Minibinder design against a Vibrio outer membrane β-barrel protein

The binder covers a patch of β-strands and adjoining loops on an outer membrane protein beta-barrel domain-containing protein from Vibrio. The patch is nonpolar at one end and more polar at the other, and the 65-residue binder lays two helices across it. All structures and effects described here come from computation, and none from experiment.

Target sequence, possibly one domain of the protein: MELKLSWVLAPLLVATSFPSFSSPETNEIKYDYFYADLSAGSLNENLGVNNNVTALSIGGNYLWTDNVLVTLDYTARFIHPSATTTEFYTLLPGVAYRYPLLDKLDVIAGAKLGYLWASQTLDATDQELFKDNEMMWGASLELKYALTKAWELAMRGELNSSDLADVGVFHVRADYQFSSNLSVGGFYTHRDGDYQTAEINGNATTNEGGISLRYLY

Starting binder: DEREEQIIALKIFIFVIDGFLKYLDDKEEENKNASGSVKANIANEKEITRAFKKLIEDYLKELEQ

Computed backbone of the complex, before any changes:
């Protein structure tokens, strides 16, 4: 990973260095939910441009204590450079700690450990060019802000690492709670990864926009 | 003061967005000699990011009045 993505992570680290101004019992940020995310975007890399990227994620978040979260995230990503299709599936259980920085602003630091399945096929022949699976870990830092009783803003920086890929992630979102159990959101995700697969061997970025639905329990 | 905390929170978000814009500037320089499509994608990403920043800035101005 080159130092370039550090421009995103460094401001997040600086923002989280502030002393807490809130009481231990803080805001109305909702942490207990299941979610489904659907996104689409493009691959921007040396091998090709304007290629389709699509993704589906499902998962859950559970506030186990006042400050500790248990999470589970499953993601399927499909990347279509000009002549191939690359599929990534990840299952990442994790834990996170919420730190109430302000009354309505939380910092969440998380760690994940799980599994990555990757495959790559040649579109013209369906020939399998690459298939592998391995352990993957992640570390994240997130800001969540209850802008109003119904609107939540969030930004997350994340590093995901495995033998096949080292990926930096920047993710921004806004979620609107329209009922006691449901919210809908929109998000933008940028990924900057160094990959060691058969076709993608080097740096590649993707940018994706998406929609989210949360069931708040 | 809730208004003051909201102002601080939004300024923190802007600070993070500025970090991402700096990263995108560096990415644009790296790809100076890339195809027109690659350069256009980076420029579009910067434009989207600036639009999001402006929405936050406009809200912040309302709070500071």
């Amino acid at each position: 990973m080159e130092l370039k993505l550090s421009w995103v992570l460094a401001p997040l680290l600086v923002a989280t260095s502030f002393p807490s101004f809130s009481s231990p019992e803080t805001n109305e940020i909702k942490y207990d939910y299941f979610y489904a995310d659907l996104s689409a975007g493009s691959l921007n890399e040396n091998l090709g441009v304007n290629n389709n990227v699509t993704a589906l994620s499902i998962g859950g978040n559970y506030l186990w204590t006042d400050n500790v979260l248990v999470t589970l995230d499953y993601t399927a990503r499909f990347i279509h450079p000009s002549a191939t299709t690359t599929e990534f599936y990840t299952l990442l259980p994790g834990v996170a700690y919420r730190y109430p920085l302000l009354d309505k602003l939380d910092v969440i630091a998380g760690a994940k450990l799980g599994y990555l399945w990757a495959s790559q096929t040649l579109d013209a022949t369906d020939q399998e060019l690459f298939k592998d699976n391995e352990m993957m870990w992640g570390a994240s830092l997130e800001l969540k802000y209850a802008l109003t009783k119904a609107w939540e803003l969030a930004m997350r920086g994340e590093l995901n690492s495995s033998d096949l890929a080292d990926v930096g992630v920047f993710h921004v979102r806004a979620d609107y709670q329209f009922s006691s159990n449901l919210s809908v959101g929109g998000f933008y995700t940028h990924r900057d990864g160094d990959y060691q697969t058969a076709e993608i061997n080097g740096n590649a970025t993707t940018n994706e926009g998406g929609i989210s639905l949360r069931y708040l329990y | 003061d809730e208004r003051e905390e909201q102002i601080i929170a939004l300024k923190i978000f802007i600070f993070v967005i500025d970090g991402f814009l700096k990263y995108l500037d560096d990415k644009e320089e790296e790809n100076k000699n890339a195809s027109g499509s690659v350069k256009a994608n980076i420029a579009n990403e910067k434009e989207i990011t600036r639009a999001f920043k402006k929405l936050i800035e406009d809200y912040l101005k309302e709070l500071e009045q």

Each variant carries one mutation and is compared with the baseline, the best design up to that point.

The first variant changes tyrosine 23 to serine in the binder's first helix. Tyr23 lies against the target's Lys4, Trp7, His190 and Asp192, and hydrogen bonds to the last two. The bottom line is much poorer predicted binding. The variant has no reliable placement on the target. Serine keeps a hydroxyl, but is probably too short to reach the same partners.

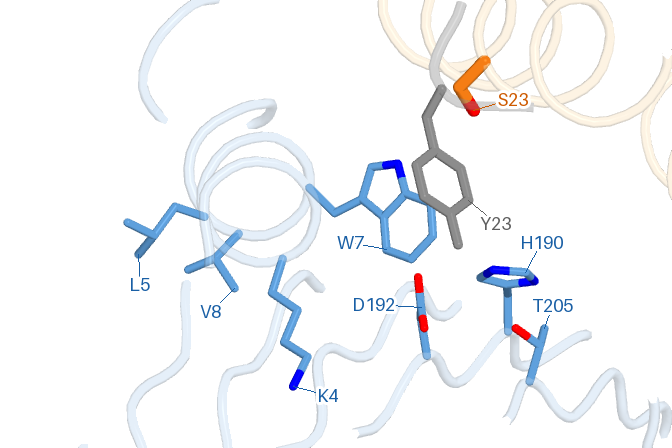
Tyrosine 23 to serine near the target's Trp7, His190 and Asp192, with the old side chain gray, the new one orange and target residues blue. Only one of the repeated predictions is pictured each time, with dashes for its possible hydrogen bonds; the text counts only contacts that most of the models share.

In the second helix, the binder is changed by serine 37 to proline. Ser37 has no consistent contact with the target. What follows is a predicted impairment of binding. Pro37 only grazes the target's Val49, while binder Val38 loses contact with Asn44 and binder Ile12 with Phe18. Proline restricts the backbone and may disturb how this helix sits.

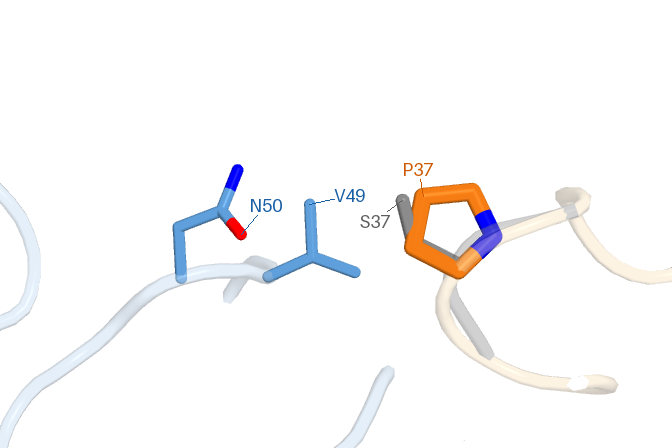
Serine 37 to proline, with the target's Val49 and Asn50.

Next is glutamate 45 to methionine. Binder Glu45 hydrogen bonds to the target's Tyr188 and His190, and rests against both and Asn207. The computed verdict is a large loss, with no dependable bound arrangement. Methionine has similar length but no carboxylate, so it likely leaves these polar groups without a good partner.

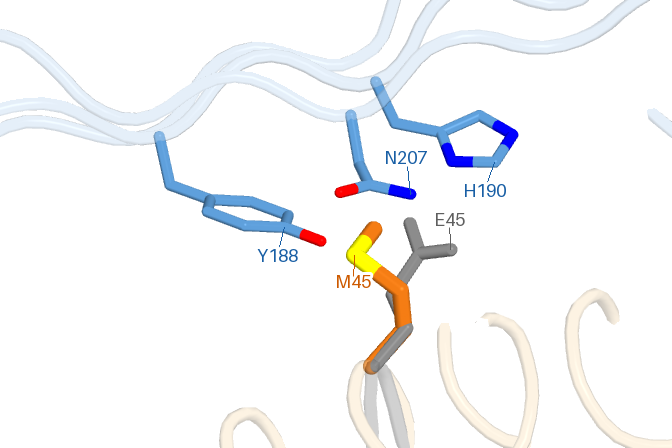
Glutamate 45 to methionine, overlaid on the earlier design's pose, with the target's Tyr188, His190 and Asn207.

Introducing glutamate 45 to aspartate, at that same contact with Tyr188, His190 and Asn207, raises the binder's predicted affinity. Asp45 keeps both hydrogen bonds with a side chain one carbon shorter. Binder Ile48 now meets the target's Tyr188, and the backbone of binder Asn41 hydrogen bonds to Asn207, suggesting that the second helix settles more snugly. This variant becomes the baseline.

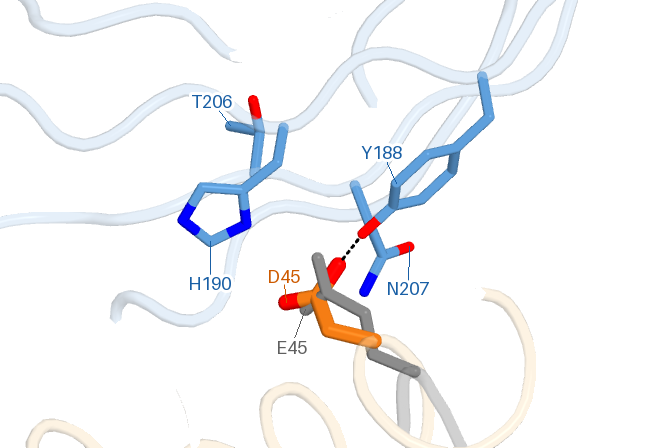
Glutamate 45 to aspartate, with the target's Tyr188, His190 and Asn207.

Another variant changes asparagine 41 to phenylalanine. Binder Asn41 hydrogen bonds to the target's Ser42 and Asn207 and touches Asn44. For predicted binding, the mutation is strongly detrimental. The ring contacts all three, plus Thr205 and Thr206, but the hydrogen bonds are gone, and binder Tyr23, Val38 and Asp45 each lose a contact. A bulky nonpolar group appears to fit this polar spot badly, even though it touches more residues.

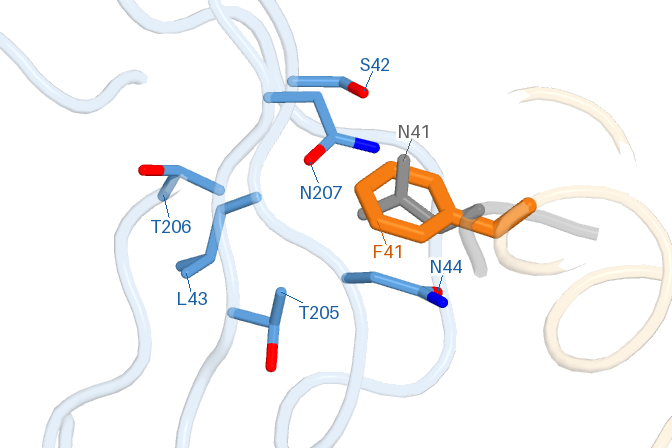
Asparagine 41 to phenylalanine, with the target's Ser42, Asn44, Thr205 and Asn207.

Aspartate 45 to serine replaces the binder carboxylate that bonds to Tyr188 and His190. In the model, it seems that this variant binds far less strongly than the baseline. Ser45 hydrogen bonds to the target's His190 and Asn207 but not Tyr188. Binder Asn41 gains a bond to the Thr205 backbone, yet Tyr23 lets go of His190 and Val16 of Phe170. A single hydroxyl probably cannot bridge Tyr188 and His190 as a carboxylate does.

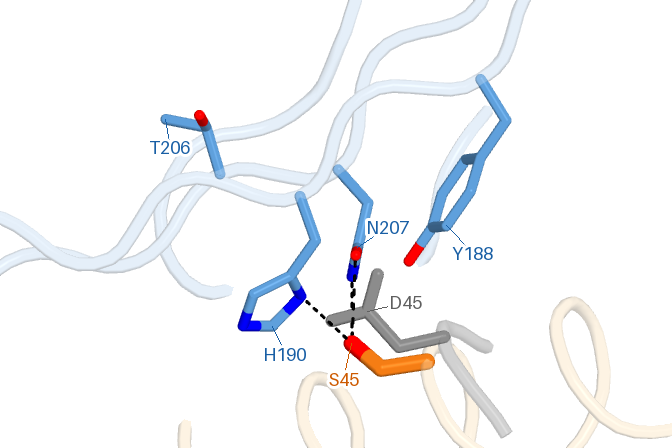
Aspartate 45 to serine, with the target's Tyr188, His190 and Asn207.

Phenylalanine 13 to asparagine alters a first-helix residue nestled among the target's Leu143, Tyr145, Leu153, Ala154 and Met155. The result comes down to much poorer predicted binding, and the complex cannot be modelled with confidence. A small polar amide presumably fails to cover the greasy surface that the ring buries.

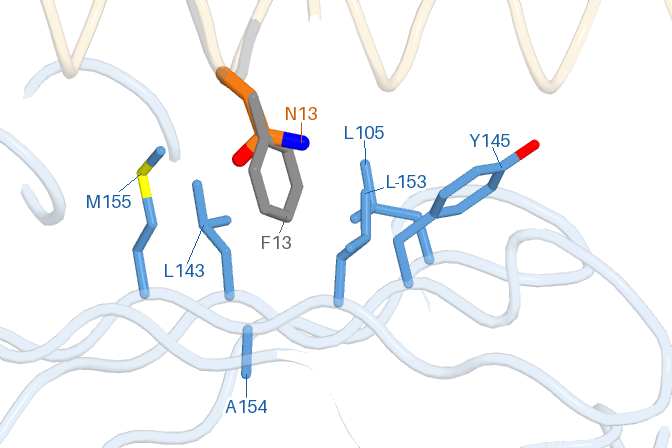
Phenylalanine 13 to asparagine, overlaid on the earlier design's pose, with the target's Leu143, Tyr145, Leu153, Ala154 and Met155.

The binder is then changed by glutamate 5 to phenylalanine. Glu5 sits against the target's Asp103, close to a charge of its own sign. Severe impairment of binding is predicted to follow, and no convincing pose emerges. The contacts do not explain this, since removing a repulsion might be expected to help. An aromatic ring may simply be a poor match for this charged loop.

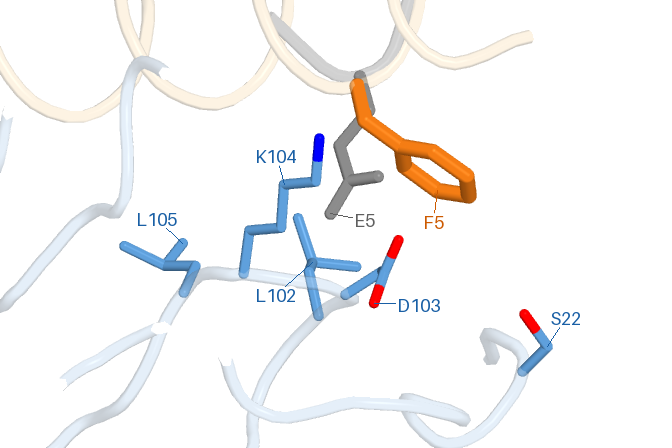
Glutamate 5 to phenylalanine, with the target's Leu102, Asp103 and Lys104.

Tyrosine 23 to isoleucine returns to the binder residue that touches Trp7 and hydrogen bonds to His190 and Asp192. The computed verdict is a heavy loss. The binder's position becomes uncertain, as it does with serine. Isoleucine offers nonpolar bulk, but no group that could make those bonds.

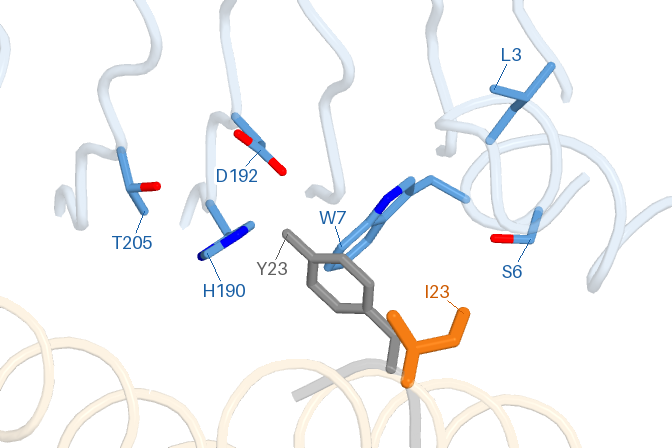
Tyrosine 23 to isoleucine, with the target's Trp7, His190 and Asp192.

Introducing tyrosine 23 to valine, against the same target residues, sharply lowers predicted affinity. Again there is no trustworthy placement. Taken together, serine, isoleucine and valine suggest that the site needs tyrosine's combination of reach, flat ring and terminal hydroxyl, although they do not separate these features.

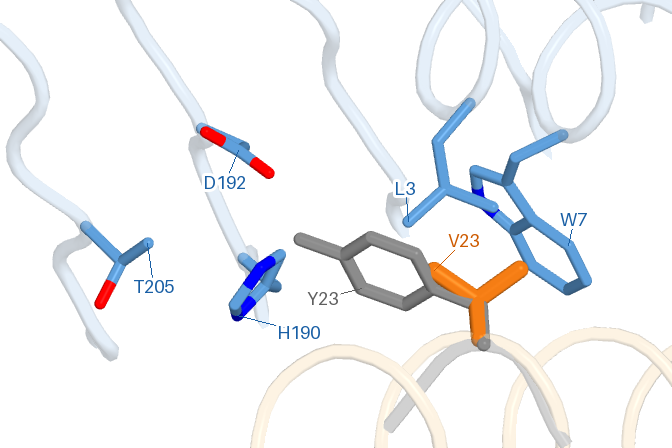
Tyrosine 23 to valine, overlaid on the earlier design's pose, with the target's Trp7, His190 and Asp192.

Tyrosine 59 to phenylalanine removes a hydroxyl from a second-helix residue that leans on the target's Leu147. The mutation is predicted to be highly detrimental to binding. Phe59 makes no lasting contact with the target. So small a change in contacts does not readily account for the size of the effect.

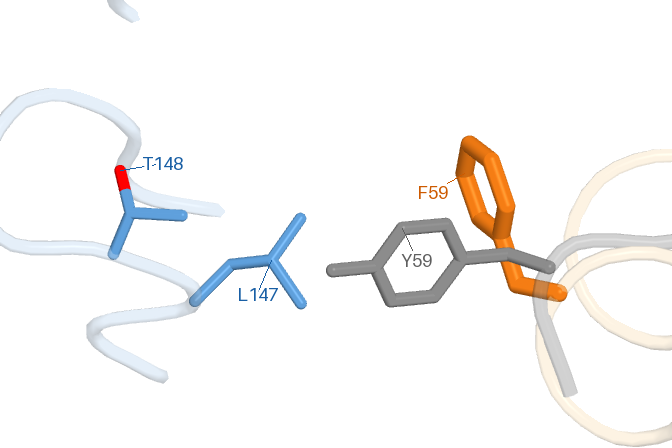
Tyrosine 59 to phenylalanine, with the target's Leu147 and Thr148.

The next mutation is glutamine 6 to methionine. Binder Gln6 lies on the target's Tyr145 and hydrogen bonds to the backbone of Leu147. This variant appears, by prediction, to bind more strongly than the baseline. Met6 gives up the hydrogen bond and packs against both residues, while binder Tyr59 loses its Leu147 contact. A flexible nonpolar chain probably suits this aromatic and aliphatic pair better than an amide. Met6 joins Asp45 in the baseline.

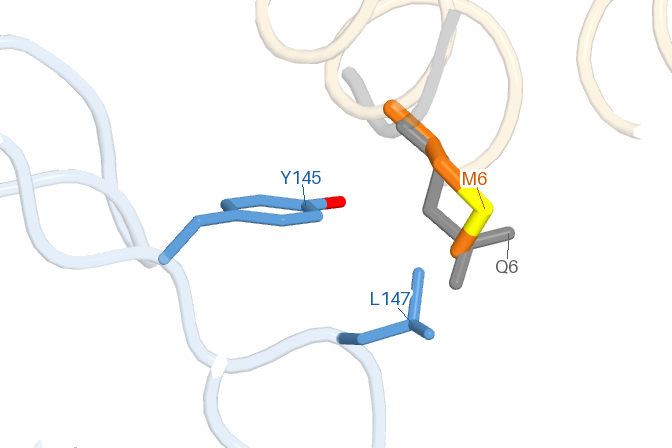
Glutamine 6 to methionine, with the target's Tyr145 and Leu147.

Aspartate 45 to glutamine swaps the binder's acid between Tyr188 and His190 for a longer, neutral amide. The upshot is far poorer predicted binding. Gln45 bonds only to Tyr188, the binder shifts, and its Asn41 loses contact with the target's Ser42, Asn44 and Asn207. Glutamate has about the same length and holds both partners, so the missing carboxylate is the likelier cause, in line with methionine and serine.

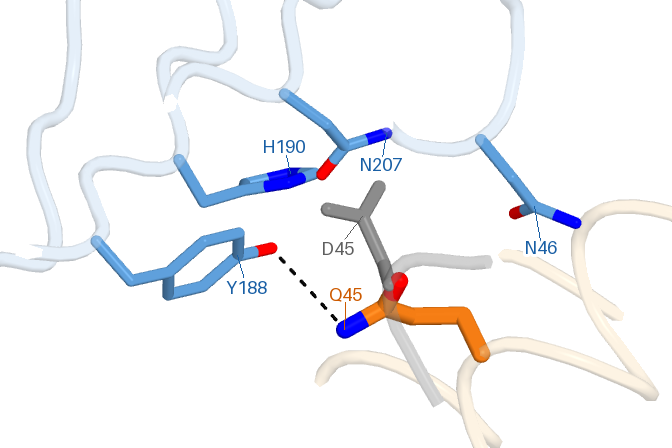
Aspartate 45 to glutamine, with the target's Tyr188, His190 and Asn207.

In the second helix, the binder is changed by phenylalanine 52 to methionine. Phe52 contacts the target's Met155 and Val172. What follows is a predicted enhancement of binding. Met52 keeps Val172 and trades Met155 for Tyr188, perhaps because a flexible chain follows the strand surface more easily than a rigid ring. It is carried forward alongside Met6 and Asp45.

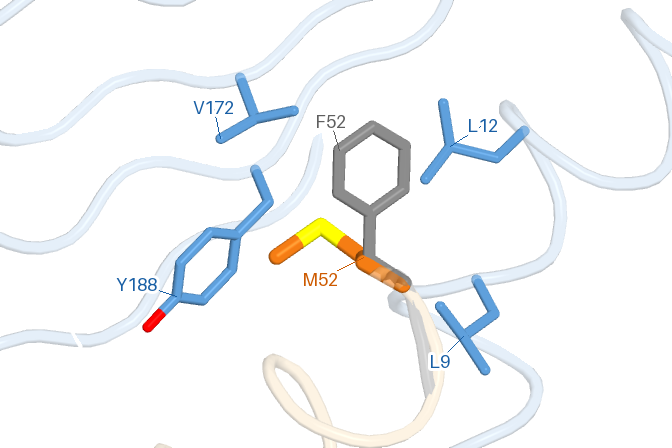
Phenylalanine 52 to methionine, with the old binder overlaid on the new pose and the target's Val172 and Tyr188 shown.

Valine 16 to proline changes a first-helix residue that sits on the target's Met155 and Phe170. The computed verdict is roughly neutral. Pro16 keeps only Met155, but binder Ile12 gains contact with Leu143, Phe15 with Phe18, and Asp45 adds a hydrogen bond to Asn207. These gains may offset the lost contact and any strain on the helix. The baseline keeps Val16.

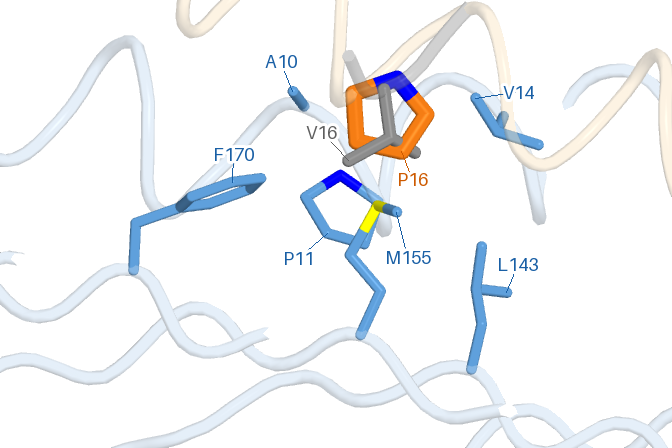
Valine 16 to proline, with the old binder overlaid on the new pose and the target's Leu143, Met155 and Phe170 shown.

The best design overall combines glutamine 6 to methionine, glutamate 45 to aspartate and phenylalanine 52 to methionine. It is predicted to bind far better than the starting binder, and its interface is modelled with confidence.

Final binder: DEREEMIIALKIFIFVIDGFLKYLDDKEEENKNASGSVKANIANDKEITRAMKKLIEDYLKELEQ

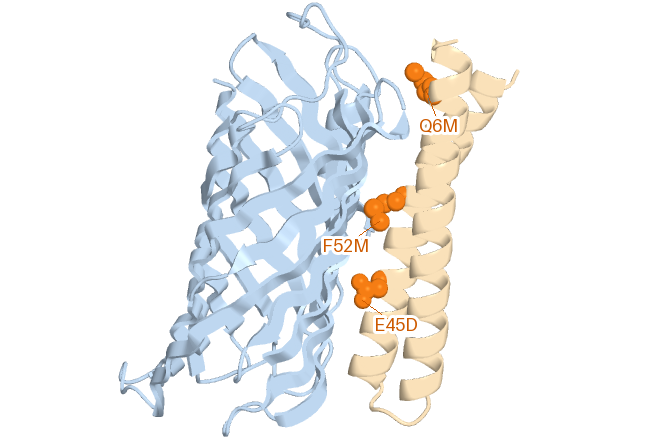
The whole final complex, with the target pale blue, the binder pale orange and the side chains that differ from the start as orange spheres.

On the nonpolar part of this target, the predictions favor a large hydrophobic residue at binder position 13, where phenylalanine covers Leu143, Tyr145, Leu153, Ala154 and Met155. They favor flexible methionines at position 6, against Tyr145 and Leu147, and at position 52, against Val172 and Tyr188. Binder Val16, Ile17, Phe20 and Ile48 fill out the packing, with position 16 tolerating proline.

On the polar part, the predictions favor side chains that meet the target's His190 and its neighbors precisely: tyrosine at binder position 23 for His190 and Asp192, and a carboxylate at 45, preferably aspartate, for Tyr188 and His190. They also favor keeping the binder's Asn41 and, for less clear reasons, Glu5 and Tyr59. Salt bridges from binder Glu2 to Lys104 and Lys27 to Asp192 flank the modelled interface, though neither is tested. The changes to avoid are a small polar residue at 13, shorter side chains at 23, neutral ones at 45, phenylalanine at 5, 41 or 59, and proline at 37.